# Shaping a minibinder for a SWIM-type domain protein

The target is a SWIM-type domain-containing protein from Aspidochirotida.

Target sequence: MYTNSDDSLVERVEDQLLRLLQDEYAKKQQISDELLSSLNFVFGNPLLPALDLVDHSNITKFSSPSGRVAFQVKGTTGHLYALLPSSQFCSCPYHEFGVLKRKEAPMCKHALAVLISCAVGTCKEASLSDEHLAQLLLTNTDTAVDET

Starting binder sequence: NKMTEDEVVQEIIKLAMRSYKNVRRLMRELRKAKDPEERREIEEEMRELQREGRSLIREAIEEYLNQ

The two are predicted to dock like this:
Amino acid sequence: MYTNSDDSLVERVEDQLLRLLQDEYAKKQQISDELLSSLNFVFGNPLLPALDLVDHSNITKFSSPSGRVAFQVKGTTGHLYALLPSSQFCSCPYHEFGVLKRKEAPMCKHALAVLISCAVGTCKEASLSDEHLAQLLLTNTDTAVDET
Amino acid sequence: NKMTEDEVVQEIIKLAMRSYKNVRRLMRELRKAKDPEERREIEEEMRELQREGRSLIREAIEEYLNQ
């Protein structure tokens, strides 16, 4: 049975944890073991790979003159993923199969890395024209691209 | 007494924080382990801990919704 209360409650827990992360990191520039435990249980398997992406500074926030925002995450193999702030959508296989179909975690490692990077203030910032931002979204949402 | 939404959110966060010693231990072990089979075993234990923790969180949500 679907209810908006279940989804809203989980989202509130997620939002509160990210707020705690932002506050704690601003004060101590560290993540406590207790907070790390909470992040681990709530976000699941994507957490450690997401922290790895954040540590390697592979996340960029792009802004356009019309006020649009997108994020780009560079994976460990060099693949580029584009994400939208409100959708938490990612074209990676884990988003489709682990998140949407199997419901193993609330989001993929790329989406989580974006949220953590924003909370701790480490994501790179850059500007793109509206046209280039649109092109970035079209190019980085195609998971079928193979460069063999 | 019925719990408010704010109270159940805080309860869930506290539940998730309580296992920090086990999470810390497993993360330390994973950083030290170099043998692939040893690493796989530690990752499996972490997944079991995550499943147990998520089960407790789901129980807290269900209890709140059924009050």

All structures here are computed rather than measured, so read every effect on binding as a prediction.

## The binder's first helix and its neighbors

What does I13->V + R31->K do to the starting binder?

It ranks higher and becomes the parent, the design on which further changes are made. Binder I13 lies against target Q16, L17 and L20, while the smaller valine keeps only Q16. Neither side chain at binder position 31 touches the target steadily. Nearby, the backbone hydrogen bond from binder A16 moves from target S37 to S38, suggesting that the helix settles differently, though neither change can be credited alone.

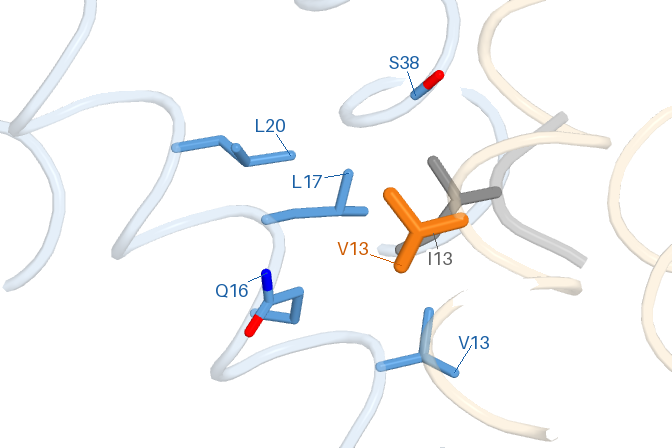
I13->V near target Q16, L17 and L20, with the old side chain gray, the new one orange and target residues blue. Only one of the repeated predictions is pictured each time, with dashes for its possible hydrogen bonds; a bond that most other predictions lack is treated as absent in the text.

How does R24->Y + L65->H compare with this parent?

Predicted affinity falls sharply, and the binder cannot be placed reliably. In the parent, R24 forms a salt bridge with target D33, hydrogen bonds to the target I31 backbone and rests on target L36. Tyrosine lacks the charge for that bridge. Binder L65 only grazes the target, so position 24 is the likelier cause.

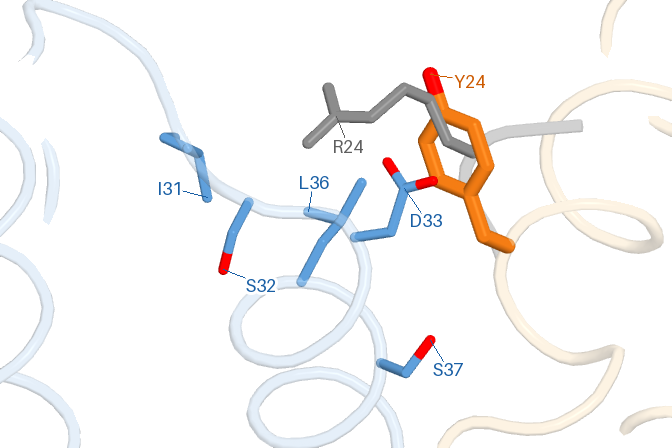
R24->Y beside target I31, D33 and L36.

What follows from Y20->N + Q50->N, one change in each helix?

The variant comes out far behind in the prediction. Binder Y20 rests its ring on target E34, whereas asparagine only brushes target S37. Binder N50 still reaches target N40 and G44 but loses glutamine's hydrogen bond to the G44 backbone. Backbone bonds from the first helix to target S37 and S38 also disappear, which may loosen the middle of the interface.

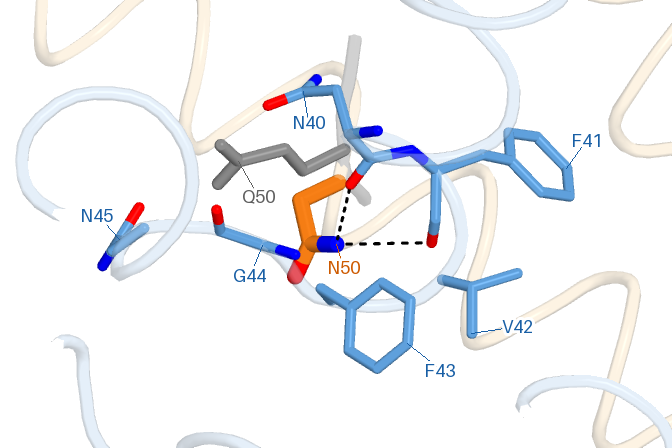
Q50->N near target N40, G44 and N45.

Where does A16->H + V23->L rank?

It ranks far lower, with no dependable binding arrangement. The parent's A16 is close enough to bond to target S38 through its backbone, and its V23 nestles among target L36, S37 and N40. Both replacements are larger, so crowding is a plausible explanation.

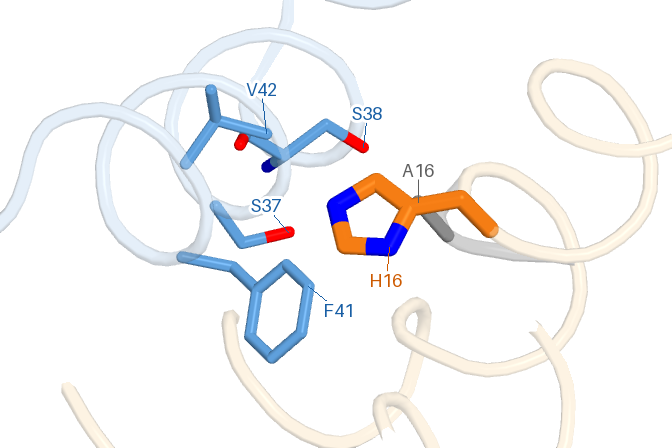
A16->H facing target S37, S38 and F41.

What is the effect of M17->I + Y20->S?

The result is a much poorer predicted binder. Binder I17 keeps methionine's contact with target E34 but loses target L35 and the backbone bond to target S38. Binder S20 leaves target E34 to hydrogen bond with target S37 and S38 and touch target F41. These new bonds apparently do not repay the lost packing and backbone bonds.

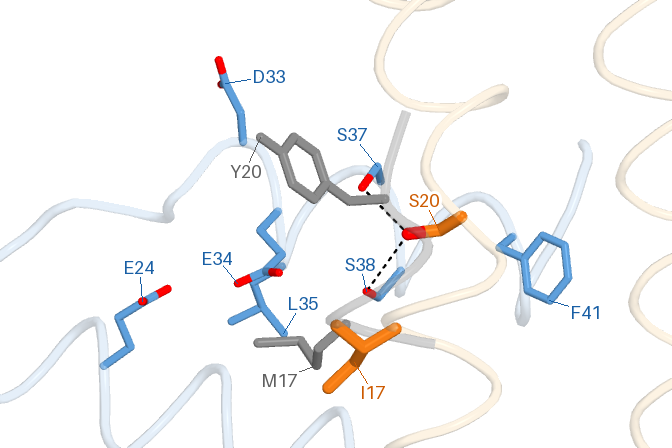
Y20->S + M17->I among target E34, L35, S37 and S38.

## Around target R12 and D33

How does the binder fare with E5->P + R24->T?

It falls far behind in the prediction, and its position on the target is uncertain. The parent pairs E5 with target R12 and R24 with target D33. Neither replacement is charged, so this trial probably removes anchors at both ends of the site. Proline may also alter the start of the helix.

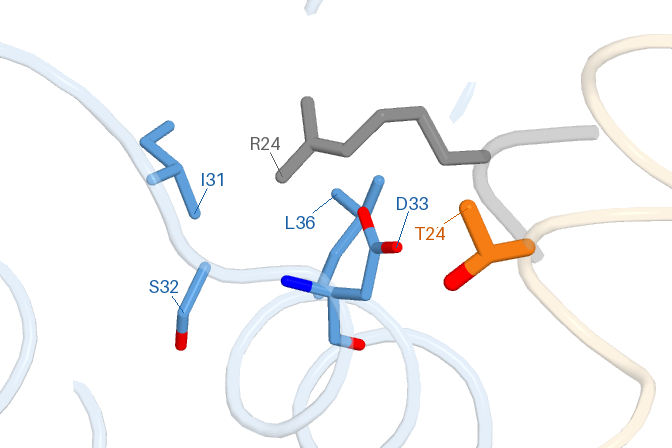
R24->T near target I31, D33 and L36.

What happens with K21->E + R24->K, where both positions stay charged?

Predicted affinity drops steeply, and no reliable complex emerges. Binder K21 lies against target F41 in the parent, and glutamate reverses its charge near acidic target D33 and E34. Lysine at binder position 24 stays positive but lacks arginine's broad hydrogen-bonding group. Either difference could contribute.

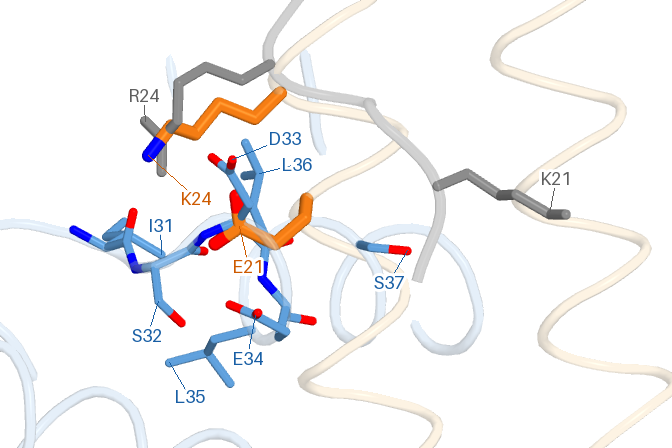
R24->K + K21->E, with the variant overlaid on the parent's pose, near target I31, D33 and E34.

## Along the target stretch from E34 to N45

How does the pairing M17->I + Q50->N turn out?

It ranks much lower, without a trustworthy placement. Binder M17 touches target E34 and L35 in the parent, while binder Q50 bonds to target N40 and the G44 backbone. Shortening both may weaken the hold of both helices, but there are no dependable new contacts to confirm this.

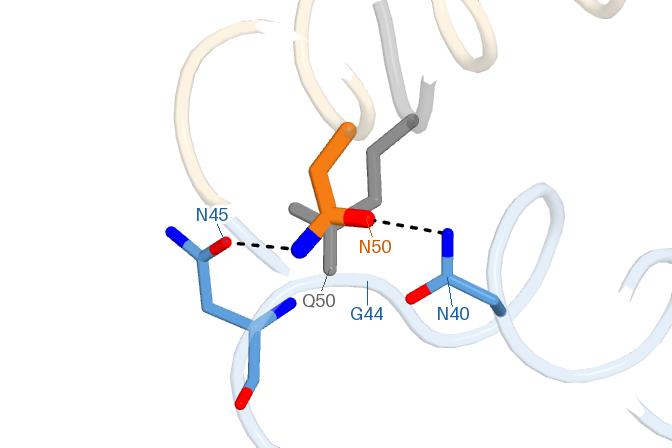
Q50->N beside target N40, G44 and N45.

What does E5->Y + M17->I + Y20->S + V23->L produce?

It gives a far poorer predicted binder. Binder Y5 still touches target L9 but cannot form the salt bridge to target R12. Binder I17 and S20 behave as in their earlier trial together, and binder L23 trades target L36 and S37 for F41. The two added changes do not rescue that pair.

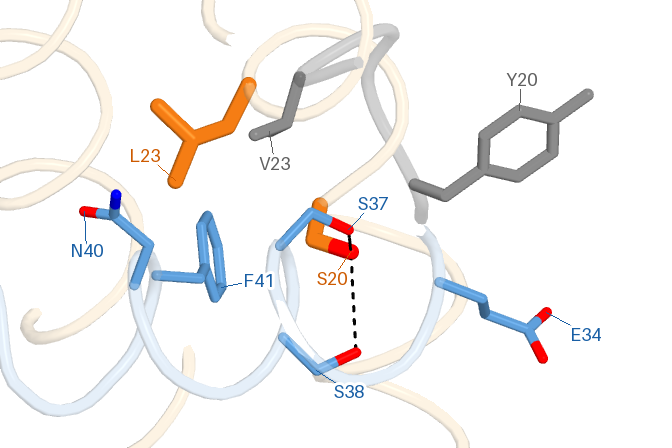
Y20->S + V23->L near target S37, N40 and F41, with the parent overlaid on the new pose.

Which way does M17->F + Y20->S + Q50->N + R54->G move the prediction?

Predicted affinity falls a long way. Binder F17 spreads across target L17, L20, E34, L35 and S38, and binder N50 adds a hydrogen bond to target N45. However, binder S20 gives up target E34, and binder R24 loses its bond to target I31. Glycine may also destabilize the second helix. Broader local contact need not improve the whole design.

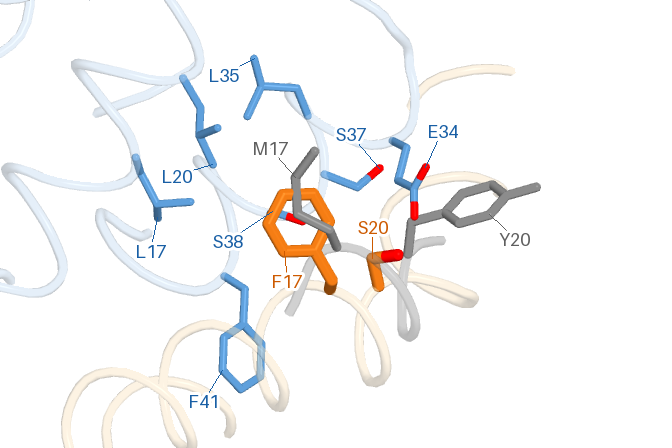
M17->F + Y20->S among target L17, L20, E34 and S37.

What becomes of the binder with E5->F + V9->Q + R24->L + L49->Q?

It ranks far below the parent and docks differently. Binder F5 now lies among target R68, L133 and L137, while binder Q9 bonds to target Q88. Losing the salt bridges to target R12 and D33, along with valine's nonpolar contact with target V13, plausibly leaves the original site less attractive.

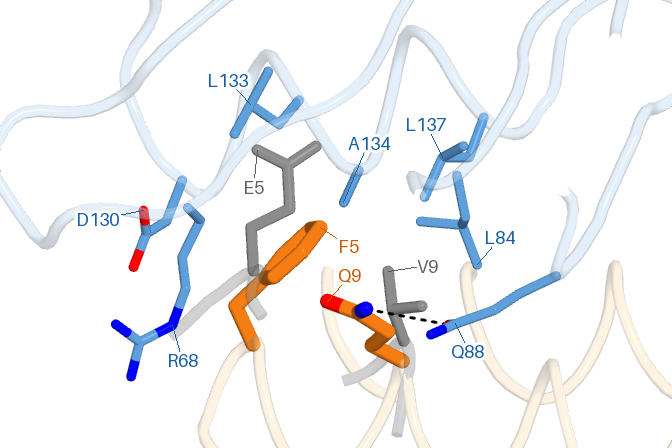
E5->F + V9->Q near target R68, Q88 and L133, with the parent overlaid on the new pose.

## The target's leucine patch and adjoining helices

How does M27->F + Q50->N fare?

Predicted affinity rises, and both changes pass into the new parent. Binder M27 touches target L36, L48 and L51, whereas phenylalanine meets L36, L47 and L48. A rigid, nonpolar ring may suit this cluster of leucines. Binder N50 shifts from target N40 and G44 to N45 and the E104 backbone. Q50->N also appears in earlier losing trials, so its company seems to matter, but neither change is tested alone.

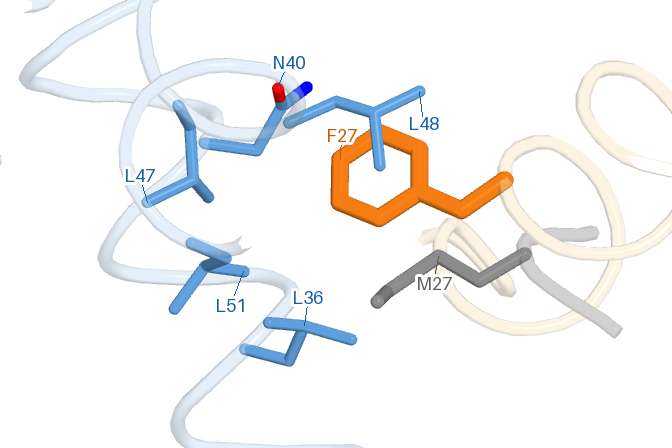
M27->F against target L36, L47, L48 and L51.

Where does V9->H + A16->L + F27->L + I57->L stand against the new parent?

It comes out far behind in the prediction, with no settled placement. All four parent residues make packing contacts: V9 with target R12, V13 and Q16, A16 with target S38 and F41, F27 with the target leucines, and I57 with target F41 and V42. Crowding at binder position 16 would fit the earlier histidine result, though the cause is not isolated.

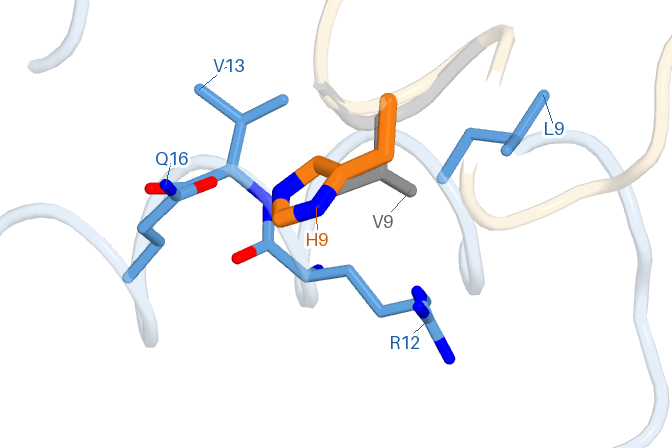
V9->H near target R12, V13 and Q16.

What is the outcome of S19->G + F27->L?

This variant is a much poorer predicted binder. Binder G19 loses serine's contact with target F41, and binder L15 leaves that ring too. Binder L27 stays on the leucine patch, exchanging target L47 for L51. Glycine's flexibility, the reduced cover over target F41 or the missing aromatic ring could each be responsible.

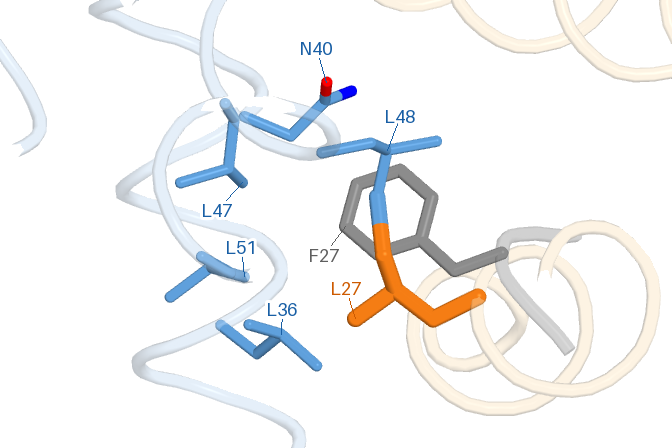
F27->L among target L36, L47, L48 and L51.

How does the prediction respond to Y20->S + V23->F?

The design ranks far lower. Binder Y20 spans target D33, E34 and S37, while serine only skims S37. Binder F23 meets the same target residues as valine, so its bulk brings no new partner. Binder R24 also loses its salt bridge to target D33, suggesting that the disturbance spreads along the helix.

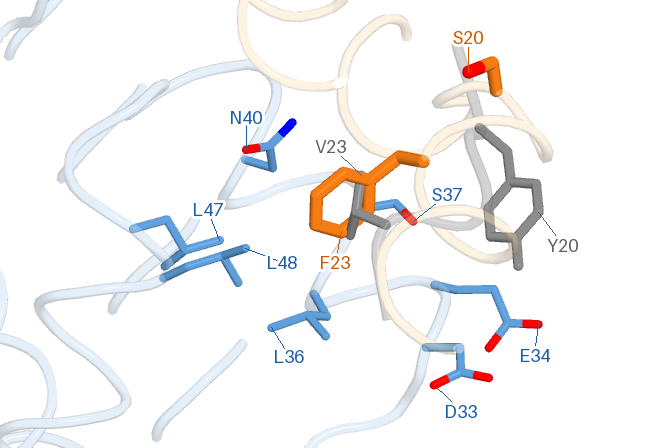
V23->F + Y20->S near target D33, E34, S37 and N40.

What comes of V23->L + L30->Y?

Predicted affinity falls heavily. Binder Y30 turns a faint contact with target L48 into packing against L48 and P49. Yet binder L23 loses target L36, and binder Y20 lifts away from target D33, E34 and S37. As in the other trials that enlarge binder V23, extra bulk may disturb how the helix sits.

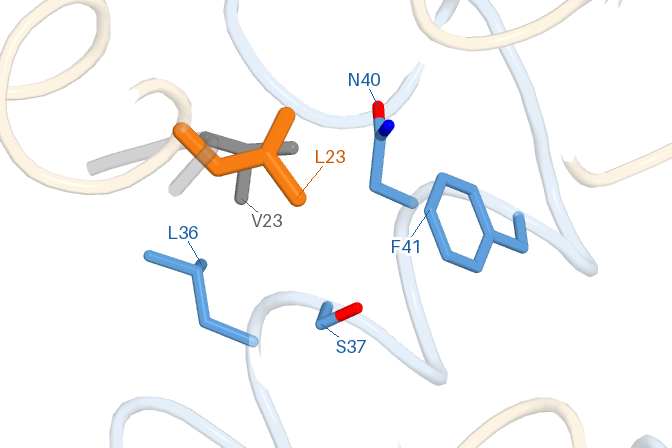
V23->L beside target L36, S37 and N40.

## Around target F41 and S37

How does L15->R + M17->I + G53->N + L56->I compare?

It comes out ahead in the prediction, and all four changes carry forward. Binder N53 rests against target F41, which glycine hardly reaches, while binder R15 and I56 keep their predecessors' contact with that ring. Binder position 17 is only lightly engaged before and after, perhaps explaining why isoleucine is tolerated here. Binder S19 also gains hydrogen bonds to target S37. Fuller enclosure of target F41 may help, but no single change is isolated.

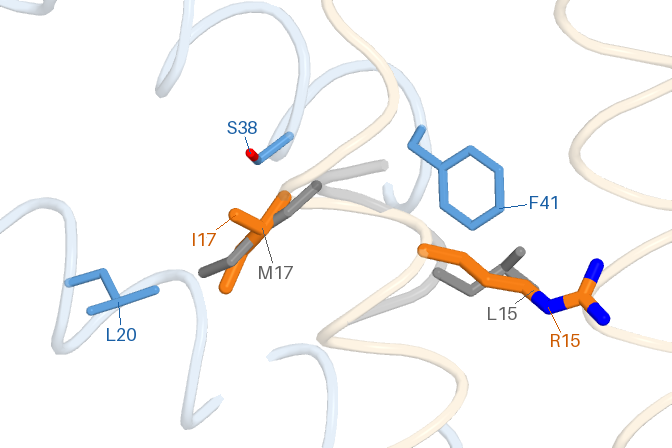
L15->R + M17->I near target L20, S38 and F41.

What does S19->G + R24->I do to this parent?

The variant ranks far lower. Binder G19 loses the hydrogen bonds to target S37 and the contact with target F41. Binder R24 has no steady partner in this parent, and isoleucine actually gains contact with target D33 and L36. That points to the missing serine as the likelier cause, consistent with the earlier S19->G trial.

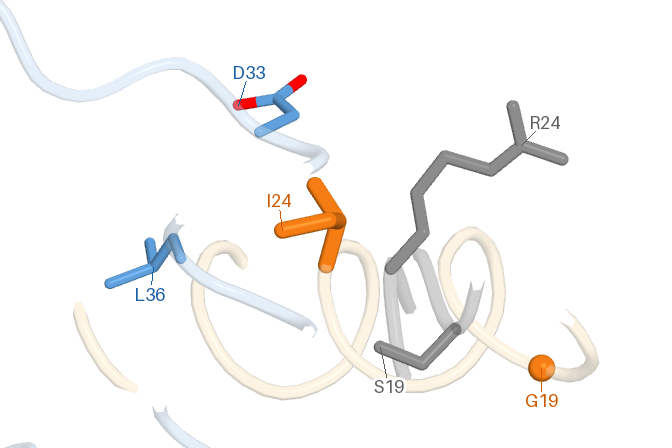
S19->G + R24->I with target D33 and L36, the parent overlaid on the new pose.

## The whole interface

The best design ranks far higher than the start and carries I13->V + L15->R + M17->I + M27->F + R31->K + Q50->N + G53->N + L56->I.

Final binder sequence: NKMTEDEVVQEIVKRAIRSYKNVRRLFRELKKAKDPEERREIEEEMRELNRENRSIIREAIEEYLNQ

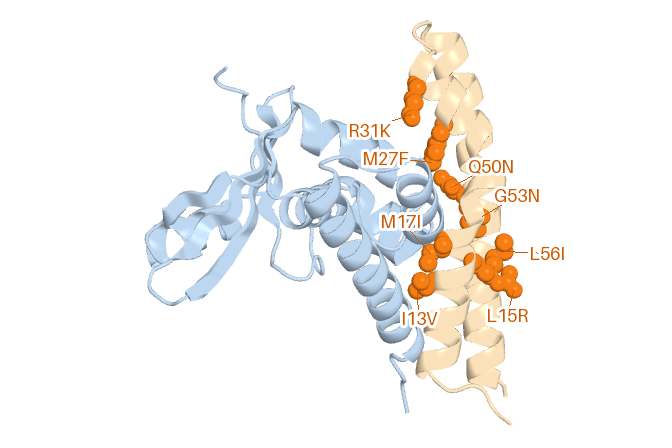
The final complex, with the target pale blue, the binder pale orange and side chains that differ from the start as orange spheres.

The predictions favor complementary charges at the ends of the site: binder E5 and D6 against target R12, and a basic residue near target D33, supplied first by binder R24 and finally by K31. They also favor nonpolar cover for target L9 and V13, from binder V9, I12, V13, I61 and Y64.

In the middle, the favored design surrounds target F41 with binder R15, A16, S19, N53, I56 and I57. Compact side chains appear to suit binder positions 16, 19 and 23, with S19 bonding to target S37. Aromatic binder Y20 and F27 lie along the same target helix, and polar binder N50 bonds to target N40 and N45.

Because every trial combines changes, these preferences remain inferences. The predictions weigh against enlarging binder A16 or V23, shrinking Y20 or F27, putting glycine at position 19, and removing charged residues while they hold salt bridges.